Mutating an antibody Fv against a thioredoxin family protein

The surface this antibody covered was one face of a helix, the loop after it and the adjoining strand, on a thioredoxin family protein from Anaerolinea thermolimosa. Every structure and binding outcome described here was computed, and none was measured.

Target: MNVKILGSGCASCKSMYNDVTRIVARNGWEVEVEYIQDLEKILAYGVMATPVLVVDEKVAMLGRRGSSKIERVLREAIKMQIS

Starting Fv: VH: QVQLQQSGADLVRPGASVKLSCTASGFTFTSFIVHWVKQRPEQGLEWIGRIISGSGSTKYAPKFQDKATLTADTSSNTAYLQLSSLTSEDTAVYYCGRIFIIPSWGQGTTLTVSS VL: DIVMTQSQKLMSTSVGDRVSITCKASQIINNSVAWYQQKPGQSPKPLIYLATERYTGVPDRFTGSGSGTDFTLTINNVQSDDLADYFCLQFQSTLRTFGAGTKLELK

Computed backbone of the complex, before any changes:
């Protein structure tokens, strides 16, 4: 599973990246995490604002949410790949 | 609880190729992520690259692009590092490590390239 | 390539001391730094990720700090078991790079 955070470098963007990284690290999940700041790459996803959470090339979350919500989204994505 | 078991020490001649292995035990993965790291006493740790077994996707550090080939066998939970055209500079301990930030490491494989 | 520089190759200390090991990135990498401990004949062990977060089981006397380009691993109340090599890693880039390491030894 590949997880990308699309972010301009703002506080909310860094916060989402830190939350995702912490969640993945603490759970030991088979996930690669990337922080994408390149504007052309971000615009290619068709999003109007950052931060954005992308899971396996699909937008999974728009805007910063709480870490428990991020964890639920990631667990569901991992569960879908296992079954 | 996941353990990484690396292949045993190897002694090879210059110009040869070698294939090092790293096997994850404790469960079955549909896809797994393995990093490879080279360690020499005076050079420290050098990241070689990583492979994602499910997709076969690889990424290499530029200095290893023409030296190293990463492969994986998902059915056996085994990742491989092949090193070609061996020289004395390839004498090192090679580690495999798991996942995004590499919290888990194998025991290391000592490779000796002797003339 | 993001170069990680550990300017201190060797540090001598005494049990009970406070030691600070530095790591400097060649460009801004936010908090994307991890720290590892390695004892002779052993593989690296994880200490810190995201510059400040301890892995489970890492004693509180290990603390990480810094952001941007300048990062520090601080060991408070050094124990004899803490004598090892310490490496930083940047993971901002898919192309991982390590610092050259700092050896901590007892006076």
């Amino acid at each position: 599973m590949n997880v990308k955070i699309l972010g301009s470098g703002c506080a909310s963007c860094k916060s989402m990246y830190n939350d995702v990284t912490r969640i993945v690290a603490r759970n030991g999940w088979e996930v690669e995490v990337e922080y994408i700041q390149d504007l052309e790459k971000i615009l290619a996803y068709g999003v109007m604002a950052t931060p954005v959470l992308v899971v396996d090339e699909k937008v999974a979350m728009l805007g910063r949410r709480g870490s428990s919500k991020i964890e639920r989204v990631l667990r569901e994505a991992i569960k879908m790949q296992i079954s | 609880q996941v353990q990484l078991q690396q292949s045993g020490a190897d002694l090879v001649r210059p110009g040869a190729s070698v294939k090092l292995s790293c096997t994850a035990s404790g469960f079955t993965f549909t896809s797994f992520i393995v990093h490879w790291v080279k360690q020499r006493p005076e050079q420290g740790l050098e990241w070689i690259g990583r492979i994602i077994s499910g997709s076969g996707s690889t990424k290499y550090a530029p200095k290893f692009q023409d030296k190293a080939t990463l492969t994986a066998d998902t059915s056996s939970n085994t990742a491989y590092l092949q090193l070609s055209s061996l020289t004395s500079e390839d004498t090192a301990v090679y580690y495999c490590g798991r996942i995004f930030i590499i919290p888990s490491w194998g025991q290391g494989t000592t490779l000796t390239v002797s003339s | 390539d993001i170069v990680m520089t550990q300017s201190q190759k060797l540090m001598s200390t005494s049990v009970g001391d406070r030691v600070s090991i530095t790591c400097k990135a060649s460009q801004i990498i936010n908090n994307s730094v991890a720290w590892y401990q390695q004892k002779p004949g052993q593989s690296p062990k994880p200490l810190i990720y995201l510059a400040t977060e301890r892995y489970t089981g890492v004693p509180d006397r290990f603390t990480g700090s810094g952001s941007g380009t300048d990062f520090t691993l601080t060991i408070n109340n050094v124990q004899s078991d803490d004598l090892a090599d310490y490496f930083c890693l940047q993971f901002q880039s898919t192309l991982r790079t390590f610092g050259a390491g700092t050896k901590l030894e007892l006076k």

H: and L: mark the antibody's heavy and light chains, and unprefixed residues belong to the target. Numbering is sequential along each chain. Initially, the light chain lay along the helix from Tyr17 to Arg26, while the heavy chain mainly covered the loop and strand from Gly28 to Val33. A script chose the mutations, and each candidate was built on and compared with the baseline, the best design so far.

1. L:serine 32 to glycine with L:tyrosine 49 to tryptophan was predicted to impair binding severely. L:Ser32 had hydrogen-bonded to Tyr17, while L:Tyr49 had rested on Arg22 and Ala25 and hydrogen-bonded to Arg26. Both hydroxyls were removed, but the candidate could not be placed reliably, leaving the cause uncertain.

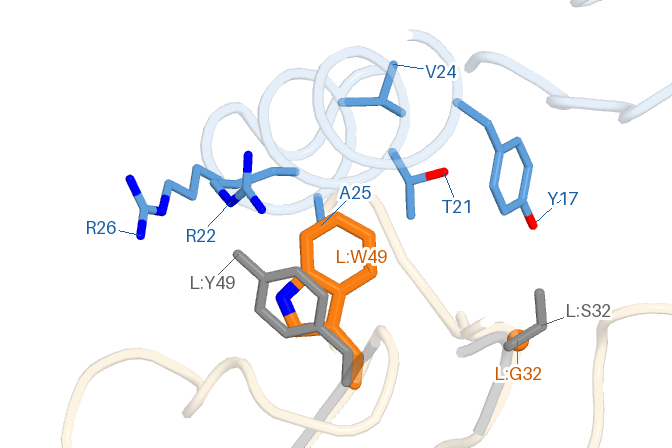
L:Ser32Gly and L:Tyr49Trp overlaid on the baseline pose near Tyr17, Arg22 and Arg26, with old side chains gray, new ones orange and target residues blue. Dashes in these pictures mark polar contacts in a single prediction; the text goes by what most predictions agree on, which may be fewer bonds.

2. With H:isoleucine 101 to histidine and H:proline 103 to serine, predicted binding was much stronger. In CDR-H3, isoleucine had only grazed Thr21 and Ala25, whereas histidine packed against Ala25, perhaps because its flat ring suited that small residue. Position 103 made no lasting contact either way. H:Arg50 gained a salt bridge to Glu34, and some light-chain packing on the helix was lost. Both mutations entered the baseline.

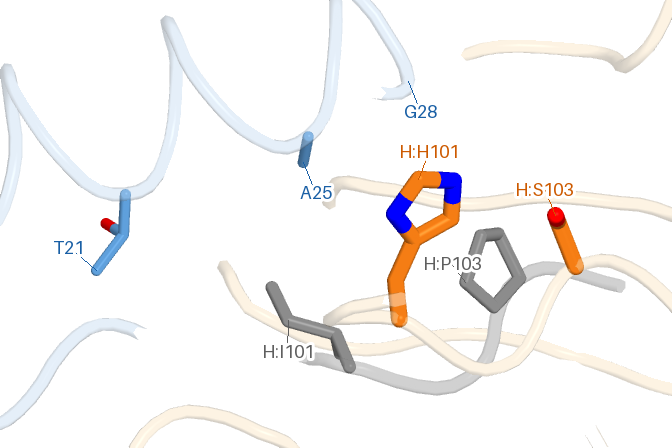
H:Ile101His and H:Pro103Ser, shown with Thr21, Ala25 and Gly28.

3. Pairing H:isoleucine 33 to alanine with H:isoleucine 99 to tyrosine was expected to hurt badly. H:Ile33 had formed a backbone hydrogen bond to Glu30 and packed along Glu30 to Glu32, and H:Ile99 had lain against Gly28 and Glu30. No dependable pose emerged, so lost packing at one site and crowding at the other were only possibilities.

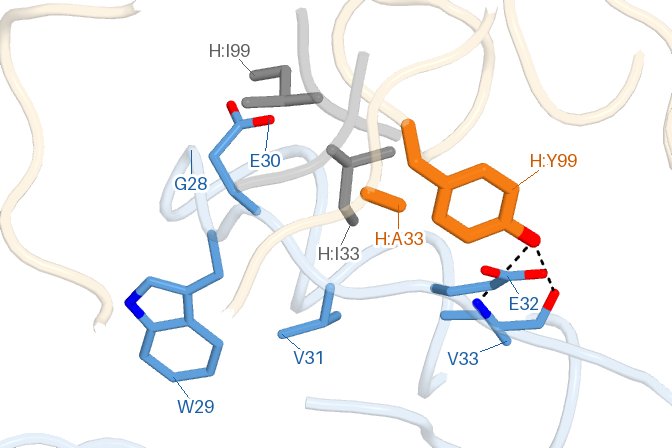
H:Ile33Ala and H:Ile99Tyr beside target residues Gly28 to Val33.

4. H:phenylalanine 27 to methionine plus H:histidine 101 to tyrosine gave far weaker predicted binding. H:Phe27 had only brushed Glu30, and H:His101 had packed on Ala25. The modelled placement was too uncertain to show whether the larger ring or the CDR-H1 change was responsible.

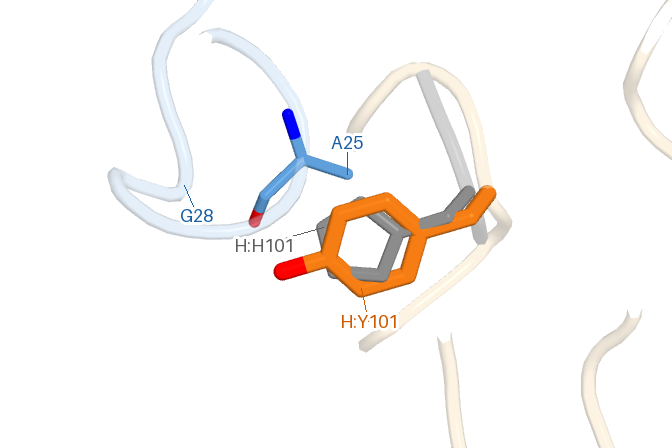
H:His101Tyr overlaid on the baseline pose near Ala25 and Gly28.

5. H:phenylalanine 100 to tyrosine and L:phenylalanine 91 to tyrosine were together predicted to impair binding greatly. H:Phe100 had bridged helix and strand, touching Thr21, Val24, Glu32 and Val33, while L:Phe91 had hardly reached Ala25. Burying a hydroxyl without a partner can be costly, though no trustworthy pose was available to support that explanation.

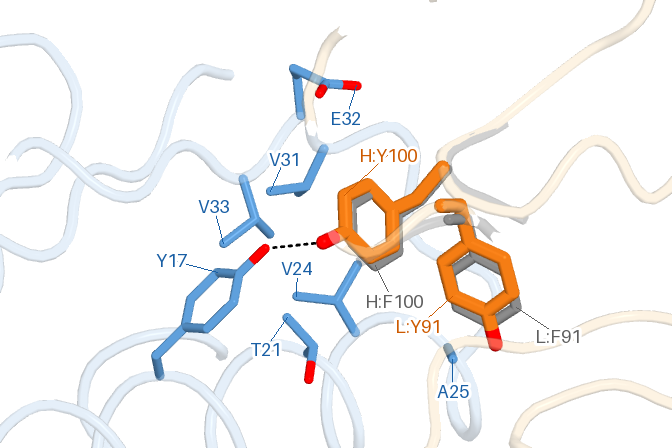
H:Phe100Tyr and L:Phe91Tyr with Thr21, Val24, Ala25 and Val33.

6. L:asparagine 30 to leucine with L:leucine 50 to valine was predicted to improve binding. Position 30 in CDR-L1 traded a hydrogen bond to Asn18 for packing against Lys14, Tyr17 and Tyr35, whose rings and aliphatic stretch plausibly suited leucine. Neighbouring L:Asn31 took up hydrogen bonding to Asn18. Position 50 shifted from Arg22, Ala25 and Arg26 to Thr21 and Arg22, and H:Arg50 lost its bridge to Glu34. Both mutations were carried forward.

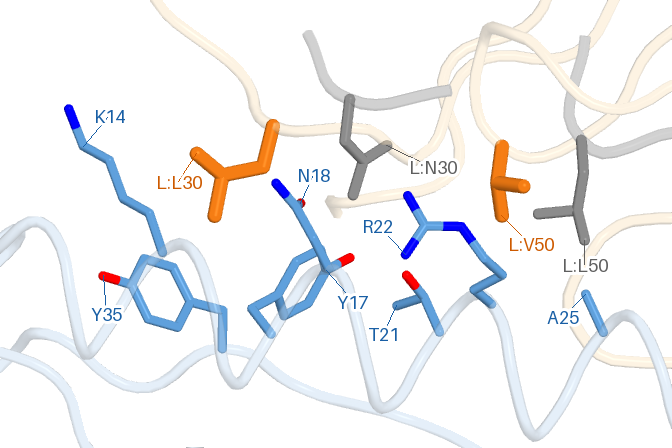
L:Asn30Leu and L:Leu50Val with Lys14, Tyr17, Thr21, Arg22 and Tyr35.

7. Predicted binding was much weaker after H:isoleucine 99 to aspartate and L:tyrosine 49 to glycine. Isoleucine's packing on Gly28 gave way to glancing contact with Trp29 and Glu30, putting an acid near an acid. Glycine lost the tyrosine's contacts with Ala25 and Arg26, and other light-chain contacts with the helix also dropped away.

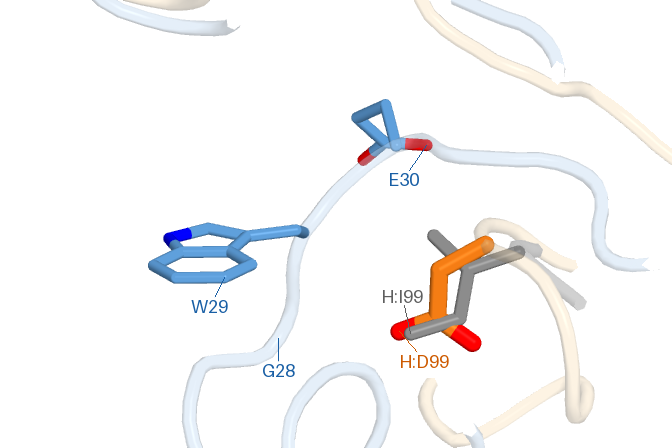
H:Ile99Asp beside Gly28, Trp29 and Glu30.

8. H:phenylalanine 29 to asparagine, combined with L:tyrosine 49 to glycine, left predicted binding about unchanged. Both positions lost their contacts, with Glu30 and with Ala25 and Arg26 respectively. However, H:Phe27 now packed on Glu30 and H:Phe100 on Val24 and Ala25, which may have compensated. The baseline was kept.

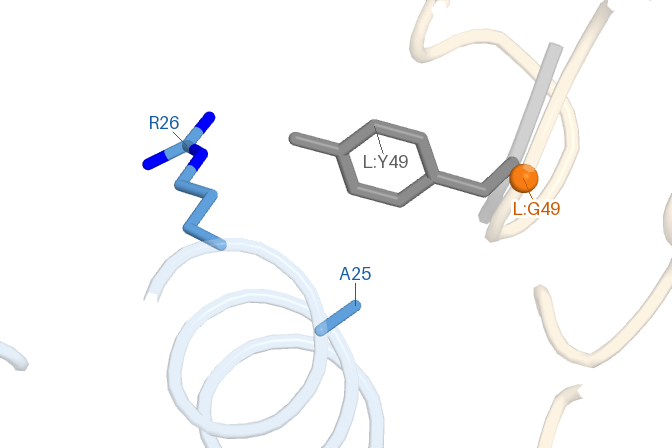
L:Tyr49Gly beside Ala25 and Arg26.

9. H:isoleucine 99 to aspartate alongside H:histidine 101 to leucine was expected to hurt. Leucine still packed on Ala25, but aspartate again only skimmed the loop, and L:Asn31 lost its hold on Asn18. Taken with candidates 7 and 8, this pointed to aspartate as the likelier liability, possibly through repulsion from Glu30.

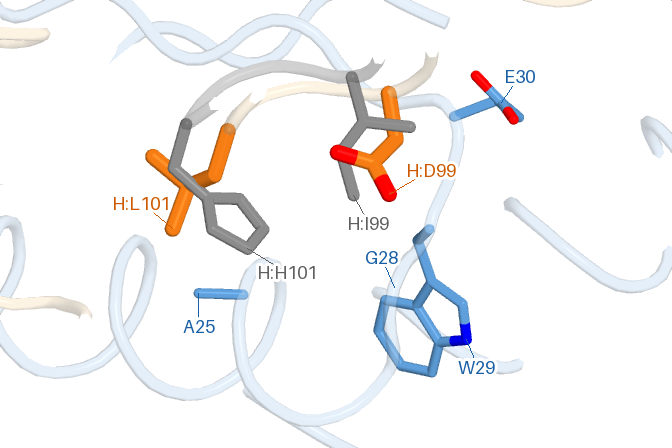
H:Ile99Asp and H:His101Leu with Ala25, Gly28, Trp29 and Glu30.

10. The combination of L:serine 32 to asparagine and L:arginine 96 to glycine was predicted to impair binding sharply. Asparagine still touched Tyr17 but lacked serine's hydrogen bond, and glycine removed a salt bridge from CDR-L3 to Glu32. L:Asn31 also lost hydrogen bonds to Asn18, so polar contacts suffered on both helix and strand.

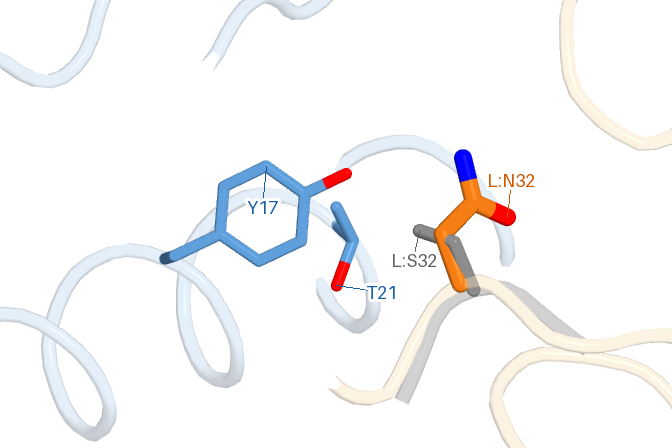
L:Ser32Asn beside Tyr17 and Thr21.

11. For H:arginine 50 to lysine with L:arginine 96 to phenylalanine, predicted binding was far weaker. Both arginines had formed salt bridges to Glu32. Lysine preserved one, while phenylalanine found no stable contact, suggesting that a single cationic partner was not enough. H:Phe100 also slipped off Thr21.

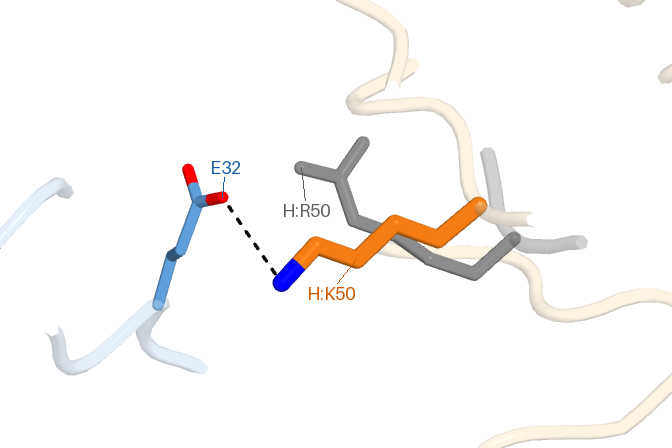
H:Arg50Lys beside Glu32.

12. H:phenylalanine 100 to glutamate and L:asparagine 31 to glycine were expected to hurt considerably. Glutamate kept none of the ring's packing on Thr21, Glu32 and Val33, and was probably a poor match for a partly nonpolar patch beside an acid. Glycine scarcely met Asn18, where asparagine had hydrogen-bonded to both that residue and Thr21.

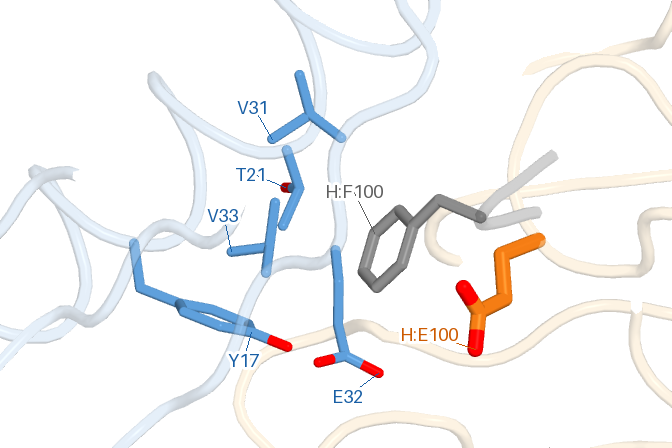
H:Phe100Glu with Thr21, Val31, Glu32 and Val33.

13. H:isoleucine 33 to valine plus L:arginine 96 to lysine made predicted binding much weaker. Valine retained the backbone hydrogen bond to Glu30 but lost the packing on Glu30 and Val31. Lysine kept the charge yet formed no bridge to Glu32. Both conservative swaps may simply have fallen short in reach.

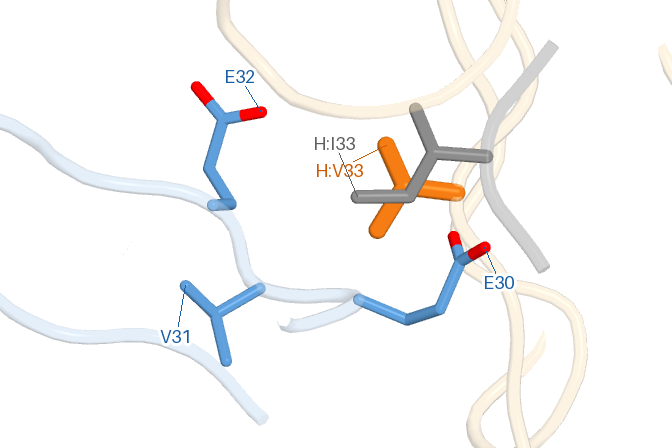
H:Ile33Val beside Glu30, Val31 and Glu32.

14. L:leucine 30 to valine with L:serine 32 to phenylalanine was predicted to impair binding heavily. Both original residues had packed on Tyr17, with serine also hydrogen-bonding to it. Valine offered less reach and phenylalanine bulk without a hydroxyl, but the new contacts could not be modelled with confidence.

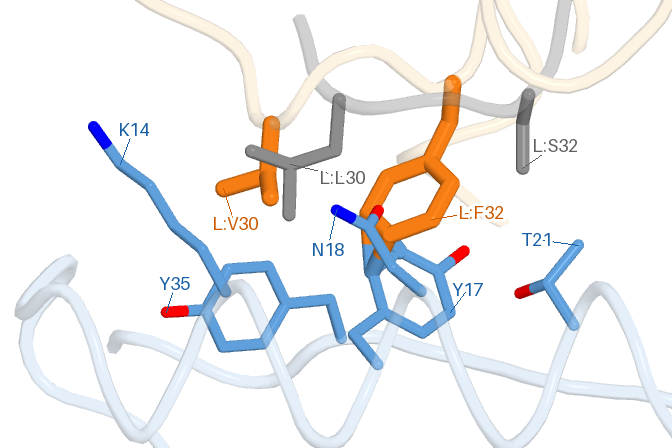
L:Leu30Val and L:Ser32Phe with Lys14, Tyr17 and Tyr35.

15. After H:isoleucine 33 to arginine and L:leucine 30 to tyrosine, predicted binding was far weaker. Local contacts did not explain this: arginine kept the backbone bond and added a salt bridge to Glu32, and tyrosine touched the same residues as leucine. The extra bulk may have displaced other residues, since H:Phe100, L:Asn31 and L:Ser32 each lost a helix contact.

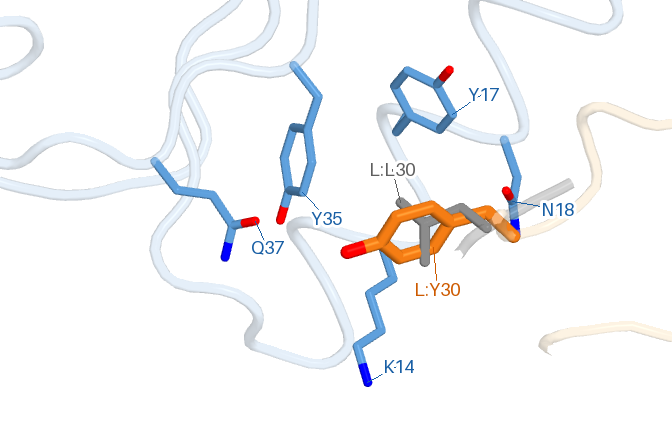
L:Leu30Tyr with Lys14, Tyr17, Asn18 and Tyr35.

16. H:serine 57 to aspartate together with H:isoleucine 99 to leucine was expected to help. Position 57 in CDR-H2 made no persistent contact before or after. Leucine kept the packing on Gly28 and extended it to Glu30, suggesting a better fit to the loop, although its effect was not isolated. Both mutations were kept.

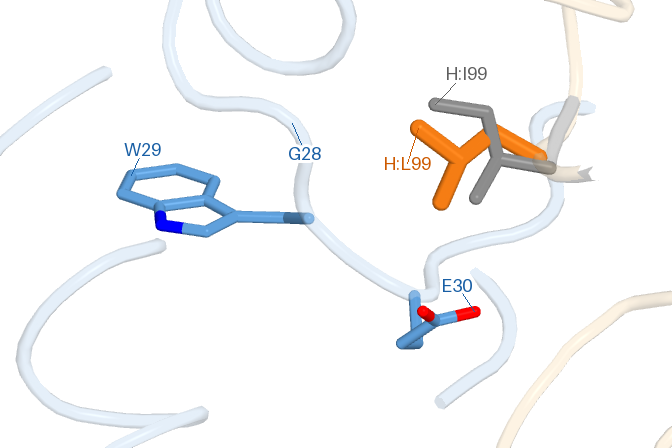
H:Ile99Leu beside Gly28, Trp29 and Glu30.

Candidate 16 was the best overall, with a confidently modelled interface and much stronger predicted binding than the starting Fv. It carried H:Asp57, H:Leu99, H:His101, H:Ser103, L:Leu30 and L:Val50.

Final Fv: VH: QVQLQQSGADLVRPGASVKLSCTASGFTFTSFIVHWVKQRPEQGLEWIGRIISGSGDTKYAPKFQDKATLTADTSSNTAYLQLSSLTSEDTAVYYCGRLFHISSWGQGTTLTVSS VL: DIVMTQSQKLMSTSVGDRVSITCKASQIILNSVAWYQQKPGQSPKPLIYVATERYTGVPDRFTGSGSGTDFTLTINNVQSDDLADYFCLQFQSTLRTFGAGTKLELK

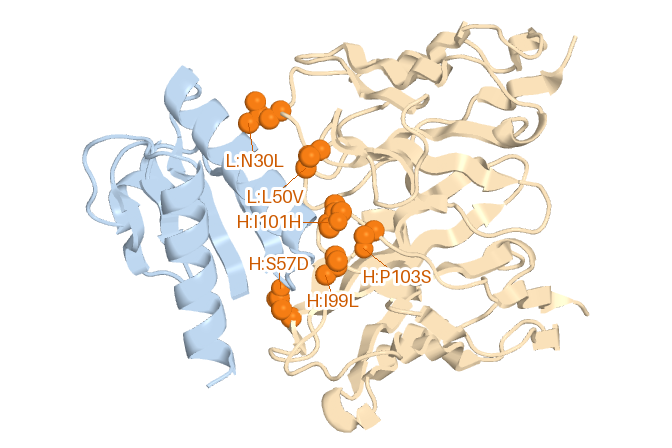
The final complex, with the target pale blue, the binder pale orange and side chains that differ from the start as orange spheres.

Because mutations came in pairs, preferences at single positions remained inferences. On the helix side, the predictions favored leucine at L:30 against Lys14, Tyr17 and Tyr35, with small hydrogen-bonding residues beside it: L:Asn31 for Asn18 and Thr21, and L:Ser32 for Tyr17. Further along, L:Val50 covered Thr21 and Arg22, H:His101 covered Ala25, and L:Glu53 paired with Arg26.

Across the loop and strand, they favored hydrophobic packing from H:Leu99, H:Ile33 and H:Phe100, which spanned Thr21 and Val33. They also favored arginines facing the acids, H:Arg98 at Glu30 and both H:Arg50 and L:Arg96 at Glu32. H:Phe29 and L:Tyr49 appeared more dispensable. The predictions argued against acids at H:99 or H:100, against replacing L:Arg96 or L:Ser32, and against resizing H:Ile33 or L:Leu30, even where a larger residue offered another salt bridge.